The surface covered by the binder lay near the C-terminal end of a bacterial 8-oxo-dGTP diphosphatase, where short helices and a connecting loop ran alongside the edge of a sheet. The binder, a 91-residue miniprotein, met it mainly with its third and fourth helices. All structures here were computed, and the effect of each sequence change was inferred from a predicted interface, with nothing measured.

Target sequence: MVSDQSPVNVVAGVLWRAGRLLVTRRADDDPLGPVWEFPGGKVEPGETPARALARELREELGVDVEVGEELERIRHDYDHVSITLIVLRCPRFAGEPEGREGQALAWLRPDELADYRFPAADAQLLARLPALAVRWAAEGGV

Starting binder sequence: SKLSEEELDELVDKLIEVYLKYKEKAKEEPEKFEEYMKEMYEEIKKVNPIYAFAVMIMFKFLNMNMVFGGEDVSEEMARRMLKNLIRQLQQ

Co-folded model of the target and the binder:
């Protein structure tokens, strides 16, 4: 494994609808069971995080999102790569999400998240989401 | 009400000790994972009840990944994540 690769920026979107958060799971053959994630992808050179997220969600889910506030920006150092995870709120979107790349979708309440497997990189966001969801419900539930 | 940096470091040290204790227990006896996460939560509450629920969630997800074949984060990374979480909760 080569450790000379440039740091990678990854975006993930938090889509909120009717008290639920959109998570996805790749079609997989993982012997330990499915791993869920927040939808997103790599930021391309010259691309802002917001543009990258909008592009990825259109491609993967077929939705046009309004990209809102940055919720998280944290660097995760692994043995062979450093990843900066940038999590963005998506308060509004047009279209009905569908797994255009074969992924499964689920709309989970914040209190259901602990029942699912997520990558370790999401642990900080997952810890915050119950409190964020209370705030977002008070703002009118978008 | 905000913790000084020294107070934050002391809190993080105590919480990381709890995390590492239950990481080891759950690794050795994965069939007792849920039992250990409940015990871990009780210990977290004794250290700091204000942030305990959020900290428990973070540690449970980190331990779930380590125990069940996901990526195991280093202690240094776990400390960084925990410190950042607590700072965000104080805002």
């Amino acid at each position: 494994m080569v450790s000379d690769q440039s740091p990678v920026n990854v975006v993930a979107g938090v889509l909120w609808r009717a008290g639920r958060l959109l998570v996805t799971r790749r079609a997989d053959d993982d012997p330990l069971g499915p791993v869920w994630e927040f939808p997103g992808g790599k930021v391309e050179p010259g691309e802002t995080p917001a543009r990258a997220l909008a592009r990825e969600l259109r491609e993967e889910l077929g939705v046009d999102v309004e990209v809102g506030e940055e919720l998280e920006r944290i660097r995760h150092d692994y043995d062979h790569v450093s990843i900066t995870l940038i999590v963005l709120r998506c308060p509004r979107f047009a279209g009905e999400p569908e797994g255009r790349e074969g992924q499964a979708l689920a709309w989970l309440r914040p209190d259901e998240l602990a029942d699912y497997r997520f990558p370790a990189a999401d642990a900080q966001l997952l810890a915050r989401l119950p409190a964020l969801a209370v705030r977002w419900a008070a703002e009118g539930g978008v | 009400s905000k913790l000084s940096e020294e107070e934050l470091d002391e809190l993080v040290d105590k919480l990381i000790e709890v995390y590492l204790k239950y990481k080891e227990k759950a690794k050795e006896e994965p069939e007792k994972f849920e039992e250990y996460m409940k015990e871990m939560y009780e210990e977290i509450k004794k250290v700091n009840p204000i942030y305990a629920f959020a900290v428990m969630i973070m540690f449970k997800f980190l331990n779930m990944n380590m125990v069940f074949g996901g990526e195991d984060v280093s202690e240094e990374m776990a400390r960084r994540m925990l410190k950042n979480l607590i700072r965000q909760l104080q805002q």

The opening round, Gly70Ala + Leu85Met + Gln88Asp, gave a large loss in predicted affinity. Ala70, in a binder loop, made no lasting contact, and on helix 4 Met85 kept target Ala127 but let go of Arg128. Asp88 traded glutamine's hydrogen bonds to target Glu72 and Gln124 for a salt bridge with Arg128, while bringing its negative charge close to Glu72. That repulsion may have contributed, but the three effects could not be separated.

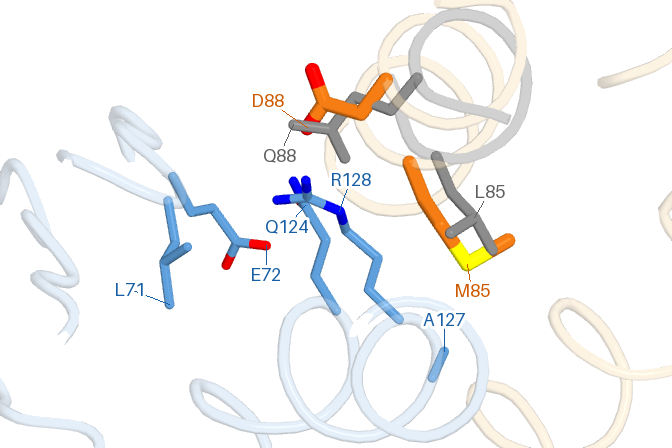
Gln88Asp and Leu85Met near target Glu72, Gln124, Ala127 and Arg128, with old side chains gray, new ones orange and target residues blue. Throughout, dashed lines are the polar contacts of just the one model drawn; the discussion ignores those that don't recur across predictions.

After Phe61Arg, the modelled interface was about as stable as before. On helix 3, the phenylalanine had rested against target Leu113, Ala114, Phe118, Ala123 and Leu126. Arginine kept the last two and hydrogen-bonded to the backbone of Leu113 and Tyr116, so polar bonds apparently made up for lost packing. The starting design remained the incumbent.

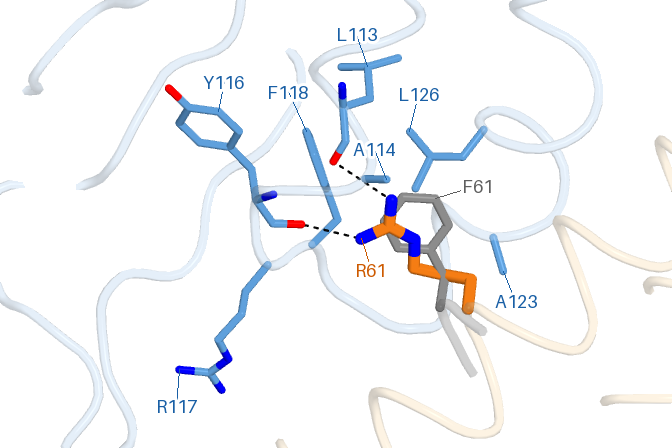
Phe61Arg among target Leu113, Tyr116, Phe118, Ala123 and Leu126.

Judged against the incumbent, Gln88Leu improved predicted binding and was carried forward. Leucine gave up the hydrogen bonds to target Glu72 and Gln124 but still lay against Arg128. Those bonds were perhaps worth little in competition with water, whereas leucine could cover the aliphatic part of the arginine without burying a polar group of its own.

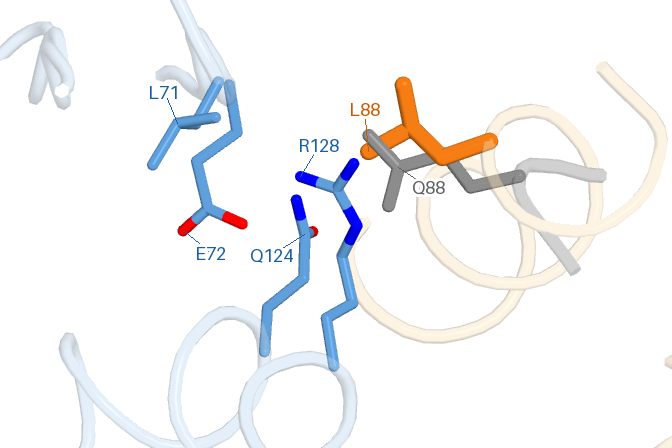
Gln88Leu beside target Glu72, Gln124 and Arg128.

With Asn84Arg in the sequence, computed affinity was much lower. The asparagine, on helix 4, had both touched and hydrogen-bonded to target Gln124. Arginine still touched it but bonded instead to the backbone of target Arg73, suggesting that the short amide suited this spot better than a long, charged chain.

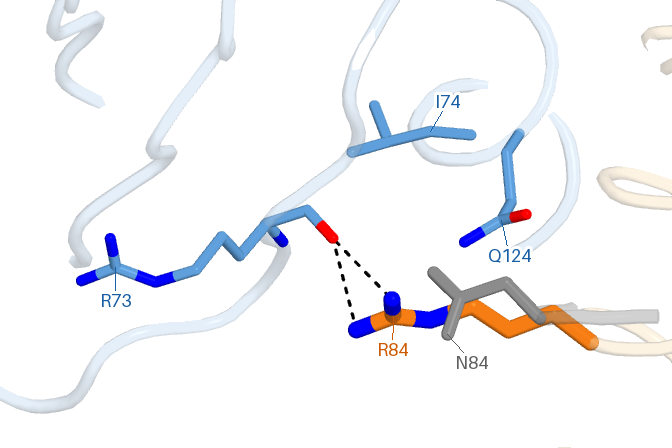
Asn84Arg with target Arg73, Ile74 and Gln124.

The Leu85Trp variant was predicted to bind far less tightly than the incumbent. Leucine had fitted against target Ala127 and Arg128, but with tryptophan the binder could not be placed reliably. The indole may have been too bulky for this helix-to-helix contact, though there was no trustworthy structure to show it.

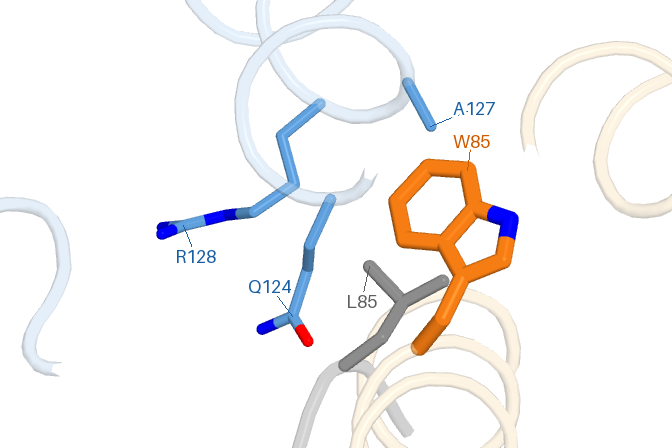
Leu85Trp near target Gln124, Ala127 and Arg128.

Following Glu71Lys, the modelled complex was less stable. From the loop between binder helices 3 and 4, glutamate had leaned on target Tyr78 and Ala120, whereas lysine only grazed Ala120. No salt bridge was broken, so lost packing may have mattered as much as the reversed charge.

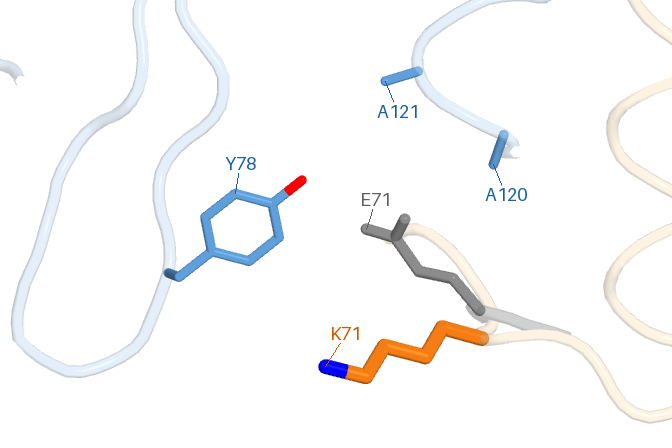
Glu71Lys near target Tyr78, Ala120 and Ala121.

Met81Val brought a steep drop in predicted affinity. Methionine had reached from helix 4 to Ile74 and His76 on the target's strand and to Ala123 on its helix. The valine variant had no dependable binding geometry. A short, β-branched side chain probably could not span that gap, and valine is also a poorer helix former.

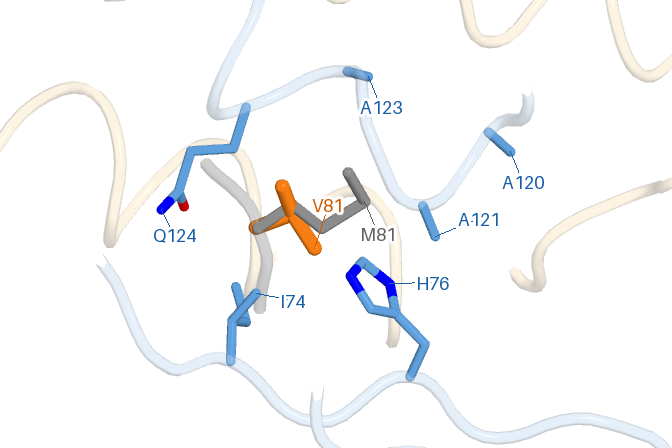
Met81Val with target Ile74, His76 and Ala123.

The interface after Ile57Gln was predicted to be much less stable. Both side chains touched target Ala127 from helix 3, and the only contact lost was between binder Glu71 and target Tyr78. The contacts therefore explained little, although putting an amide in a nonpolar patch could have carried a desolvation cost.

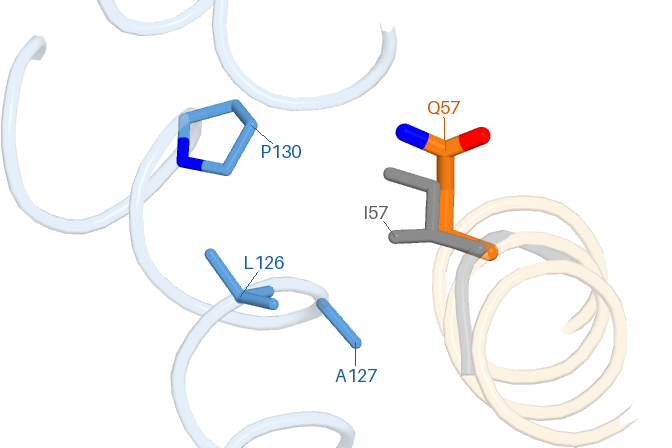
Ile57Gln facing target Leu126, Ala127 and Pro130.

Phe61Gln conferred greatly improved binding in the model, and joined Leu88 in the incumbent. Glutamine lost the ring's contact with target Ala114 but stayed against Phe118, Ala123 and Leu126, and it hydrogen-bonded to the backbone of Tyr116 and Phe118. Nearby, binder Asn65 gained a hydrogen bond to the target backbone at Ala120, and the backbone of binder Phe68 gained one to target Arg117. An amide can both donate and accept, and this one seemed to match the target loop as arginine had not.

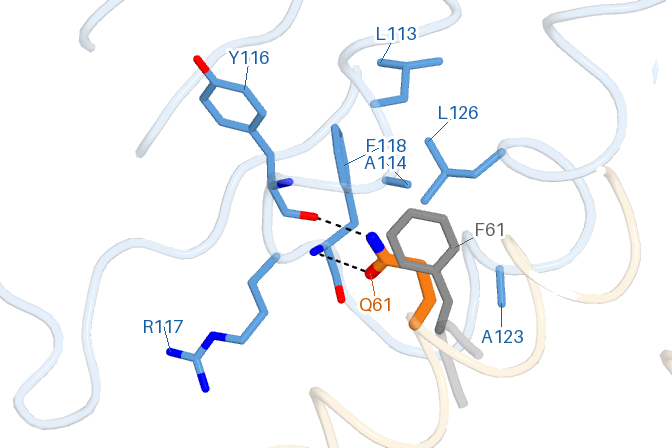
Phe61Gln with target Tyr116, Phe118, Ala123 and Leu126.

Once Met58Gln + Glu71Arg + Asn84Met was introduced, expected affinity fell sharply. On helix 3, Gln58 kept target Ala123 but lost Gln124. Arg71 still touched target Tyr78 but lacked glutamate's hydrogen bond to it and its contact with Ala120, while Met84 touched Gln124 without asparagine's hydrogen bond. Each substitution gave something up, and none could be singled out.

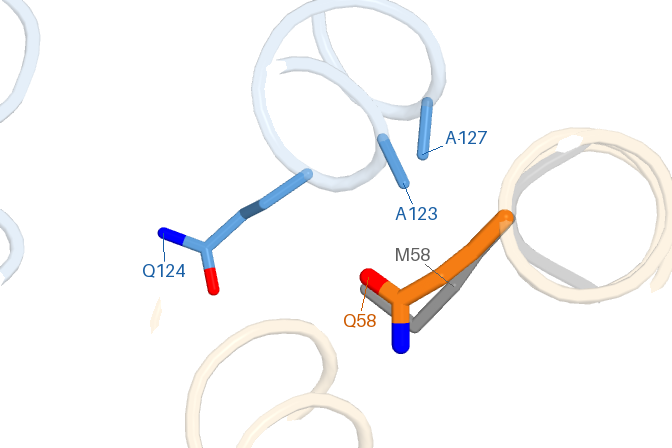
Met58Gln near target Ala123, Gln124 and Ala127.

The complex with Phe53Leu + Met58Gln + Leu85Pro was predicted to be far weaker than the incumbent's. The original side chains had lined the target's helical surface, Phe53 at Pro130, Met58 at Ala123 and Gln124, and Leu85 at Ala127 and Arg128. The variant could not be positioned with any certainty. Proline inside helix 4 was a natural suspect, since it interrupts backbone hydrogen bonding, but it was not tested alone.

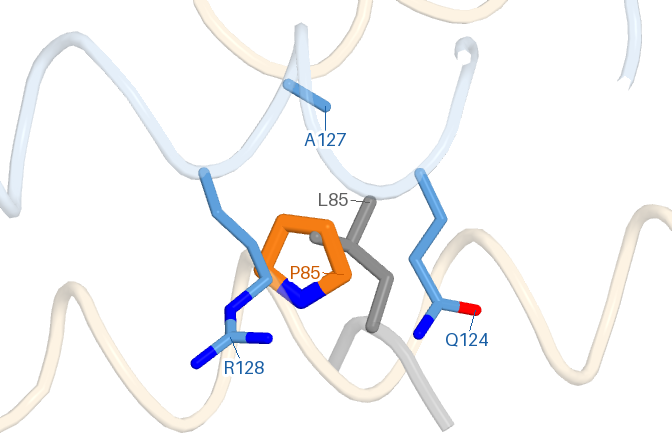
Leu85Pro near target Gln124, Ala127 and Arg128.

Following Ala26Leu, the computed complex was about equally stable, and the incumbent stood. Neither side chain at this position on binder helix 1 made lasting contact with the target, which presumably explained the indifference.

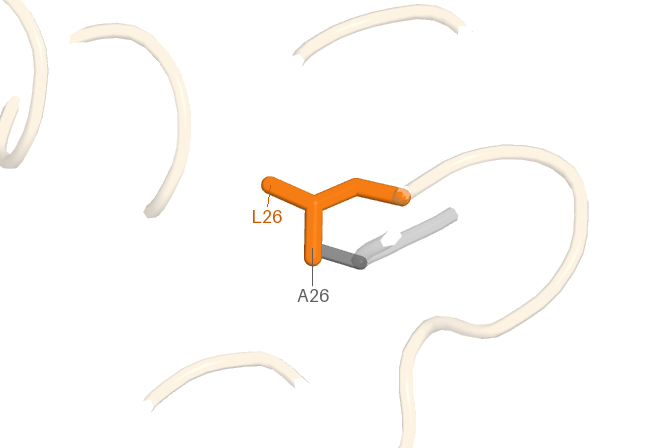
Ala26Leu, with no target residue close enough to be drawn.

Phe53Leu + Lys60Tyr + Leu62His, all on helix 3, caused a large loss in predicted affinity. Leu53 fell out of contact with target Pro130, Tyr60 gave up lysine's salt bridge with Asp115 and merely brushed Ala114, and His62 hardly reached Ala120 and Ala123, where leucine had nestled. The hydrogen bonds gained with Gln61 by binder Asn65 and Phe68 also disappeared, so the damage looked widely shared.

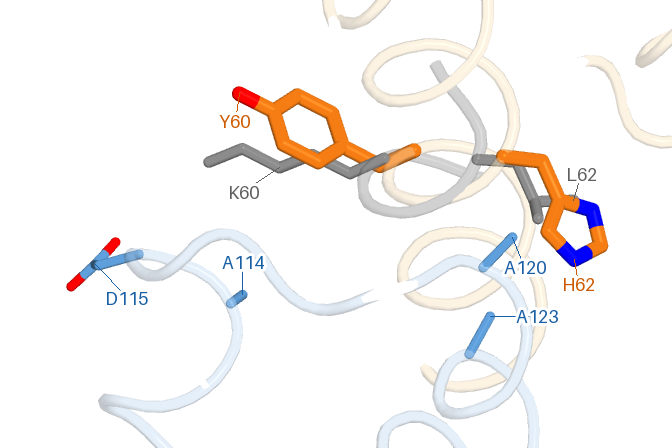
Leu62His and Lys60Tyr with target Ala114, Asp115, Ala120 and Ala123.

After Met58Phe + Leu62Tyr + Met77Lys, the modelled interface was more stable, and all three entered the incumbent. Phe58 kept methionine's partners, target Ala123 and Gln124, and Tyr62 kept leucine's, Ala120 and Ala123. The small alanines plausibly left room for rings to lie flat. On helix 4, Lys77 replaced packing against target His76 with a hydrogen bond. Binder Met81 and Leu85 also reached target Gln124, although Glu71 lost Tyr78. The credit could not be divided among the substitutions.

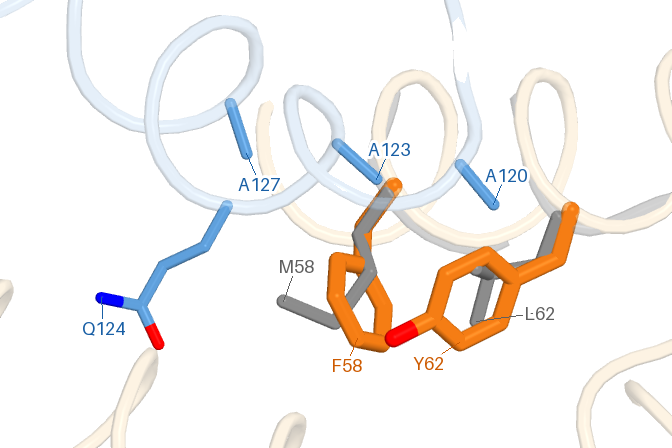
Met58Phe and Leu62Tyr over target Ala120, Ala123 and Gln124.

Relative to the incumbent, Val67Phe + Gly69Tyr + Met81Tyr greatly diminished predicted binding. Position 67 stayed off the target, while Tyr69, in the binder loop, picked up target Val35 and Arg117. Tyr81, however, lost methionine's hold on target Ile74 and only skimmed His76 and Gln124, and the hydrogen bonds from binder Phe68 and Lys77 vanished. Either the altered fit at 81 or the loss of a flexible glycine could have been responsible.

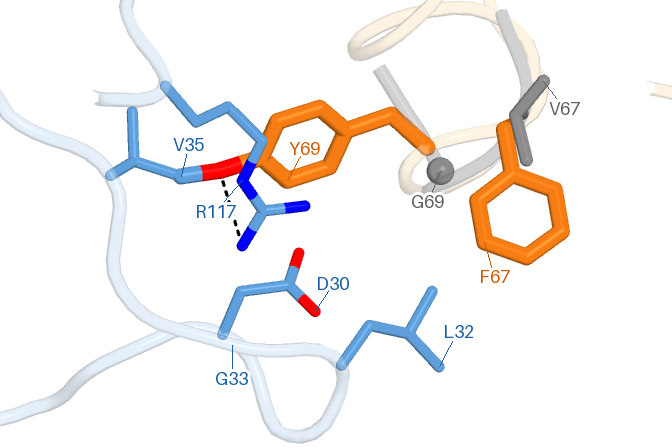
Gly69Tyr and Val67Phe near target Leu32, Val35 and Arg117.

With Gln61Tyr, computed affinity was far lower. Tyrosine kept the packing on target Phe118, Ala123 and Leu126 and added Ala114, but it hydrogen-bonded to the backbone of Leu113 and Ala114 instead of Tyr116 and Phe118. The salt bridge from binder Lys60 to target Asp115 was lost too. Together with the arginine result, this suggested that the placement of backbone bonds mattered more than their mere presence.

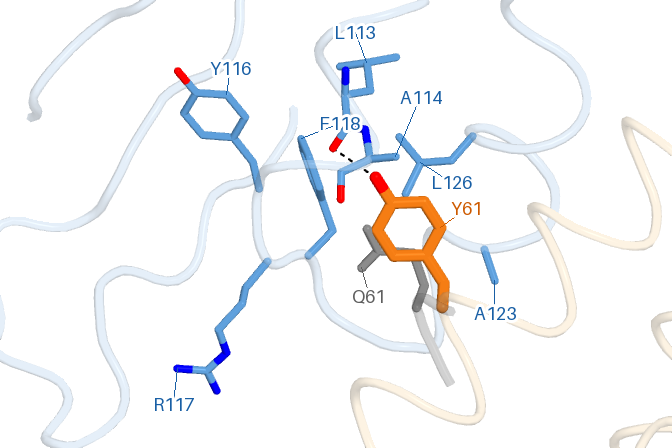
Gln61Tyr among target Leu113, Ala114, Tyr116 and Phe118.

The Gln61Ile + Val67Gln + Phe68Tyr variant was predicted to bind much less tightly than the incumbent. Ile61 touched target Ala114, Ala123 and Leu126 but could not hydrogen-bond to the loop, and position 67 again stayed clear. Tyr68 kept its packing on target Arg117 but lost Leu32 and the hydrogen bond from its own backbone. Removing the amide at 61 was a likely contributor, though it was not isolated here.

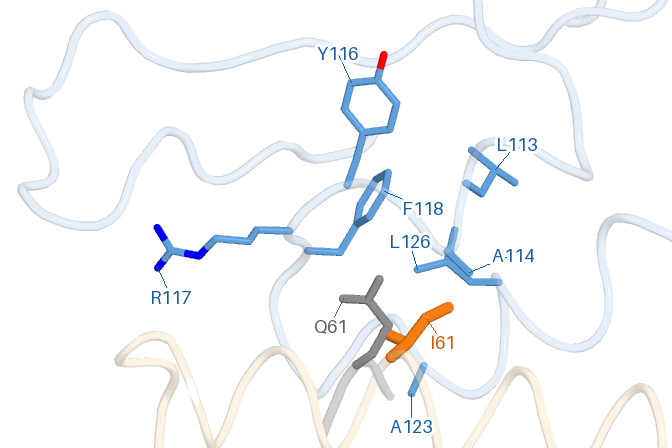
Gln61Ile with target Ala114, Tyr116, Phe118, Ala123 and Leu126.

The best design overall thus carried Met58Phe + Phe61Gln + Leu62Tyr + Met77Lys + Gln88Leu. Its interface was modelled with confidence, and its predicted binding was far better than that of the starting design.

Final binder sequence: SKLSEEELDELVDKLIEVYLKYKEKAKEEPEKFEEYMKEMYEEIKKVNPIYAFAVMIFFKQYNMNMVFGGEDVSEEKARRMLKNLIRLLQQ

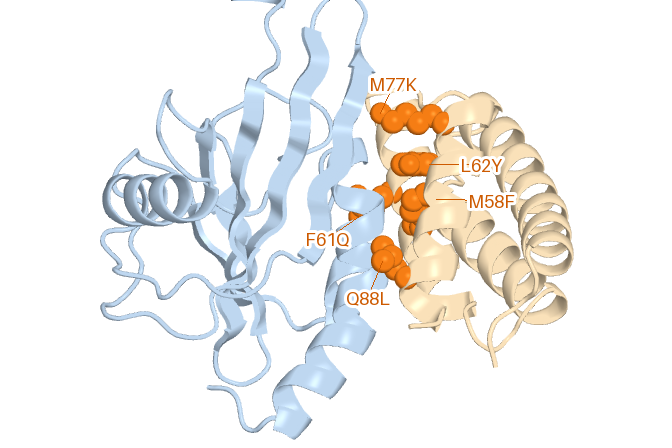
The whole final complex, with the target pale blue, the binder pale orange and the side chains that differ from the start as orange spheres.

What the predictions favored was a polar match to the target's loop, flanked by well-fitted nonpolar packing. Glutamine at binder position 61, bonded to the backbone of target Tyr116 and Phe118, was the clearest preference, with binder Asn65, Phe68 and Lys60 continuing the contacts along that stretch. Over the target's helix from Ala120 to Pro130, the model favored binder Ile57, Leu85 and Leu88 and retained Phe53. The rings at 58 and 62 and Lys77 at target His76 were supported only as a group. Toward the target's sheet, it preferred the long, flexible Met81, the short amide of Asn84 and glutamate over lysine at 71.

The changes to avoid, by these predictions, were tyrosine at 61, glutamine at 57, valine at 81, arginine at 84 and tryptophan at 85. Proline within helix 4 and an acid beside target Glu72 were also suspect, though each appeared only alongside other substitutions.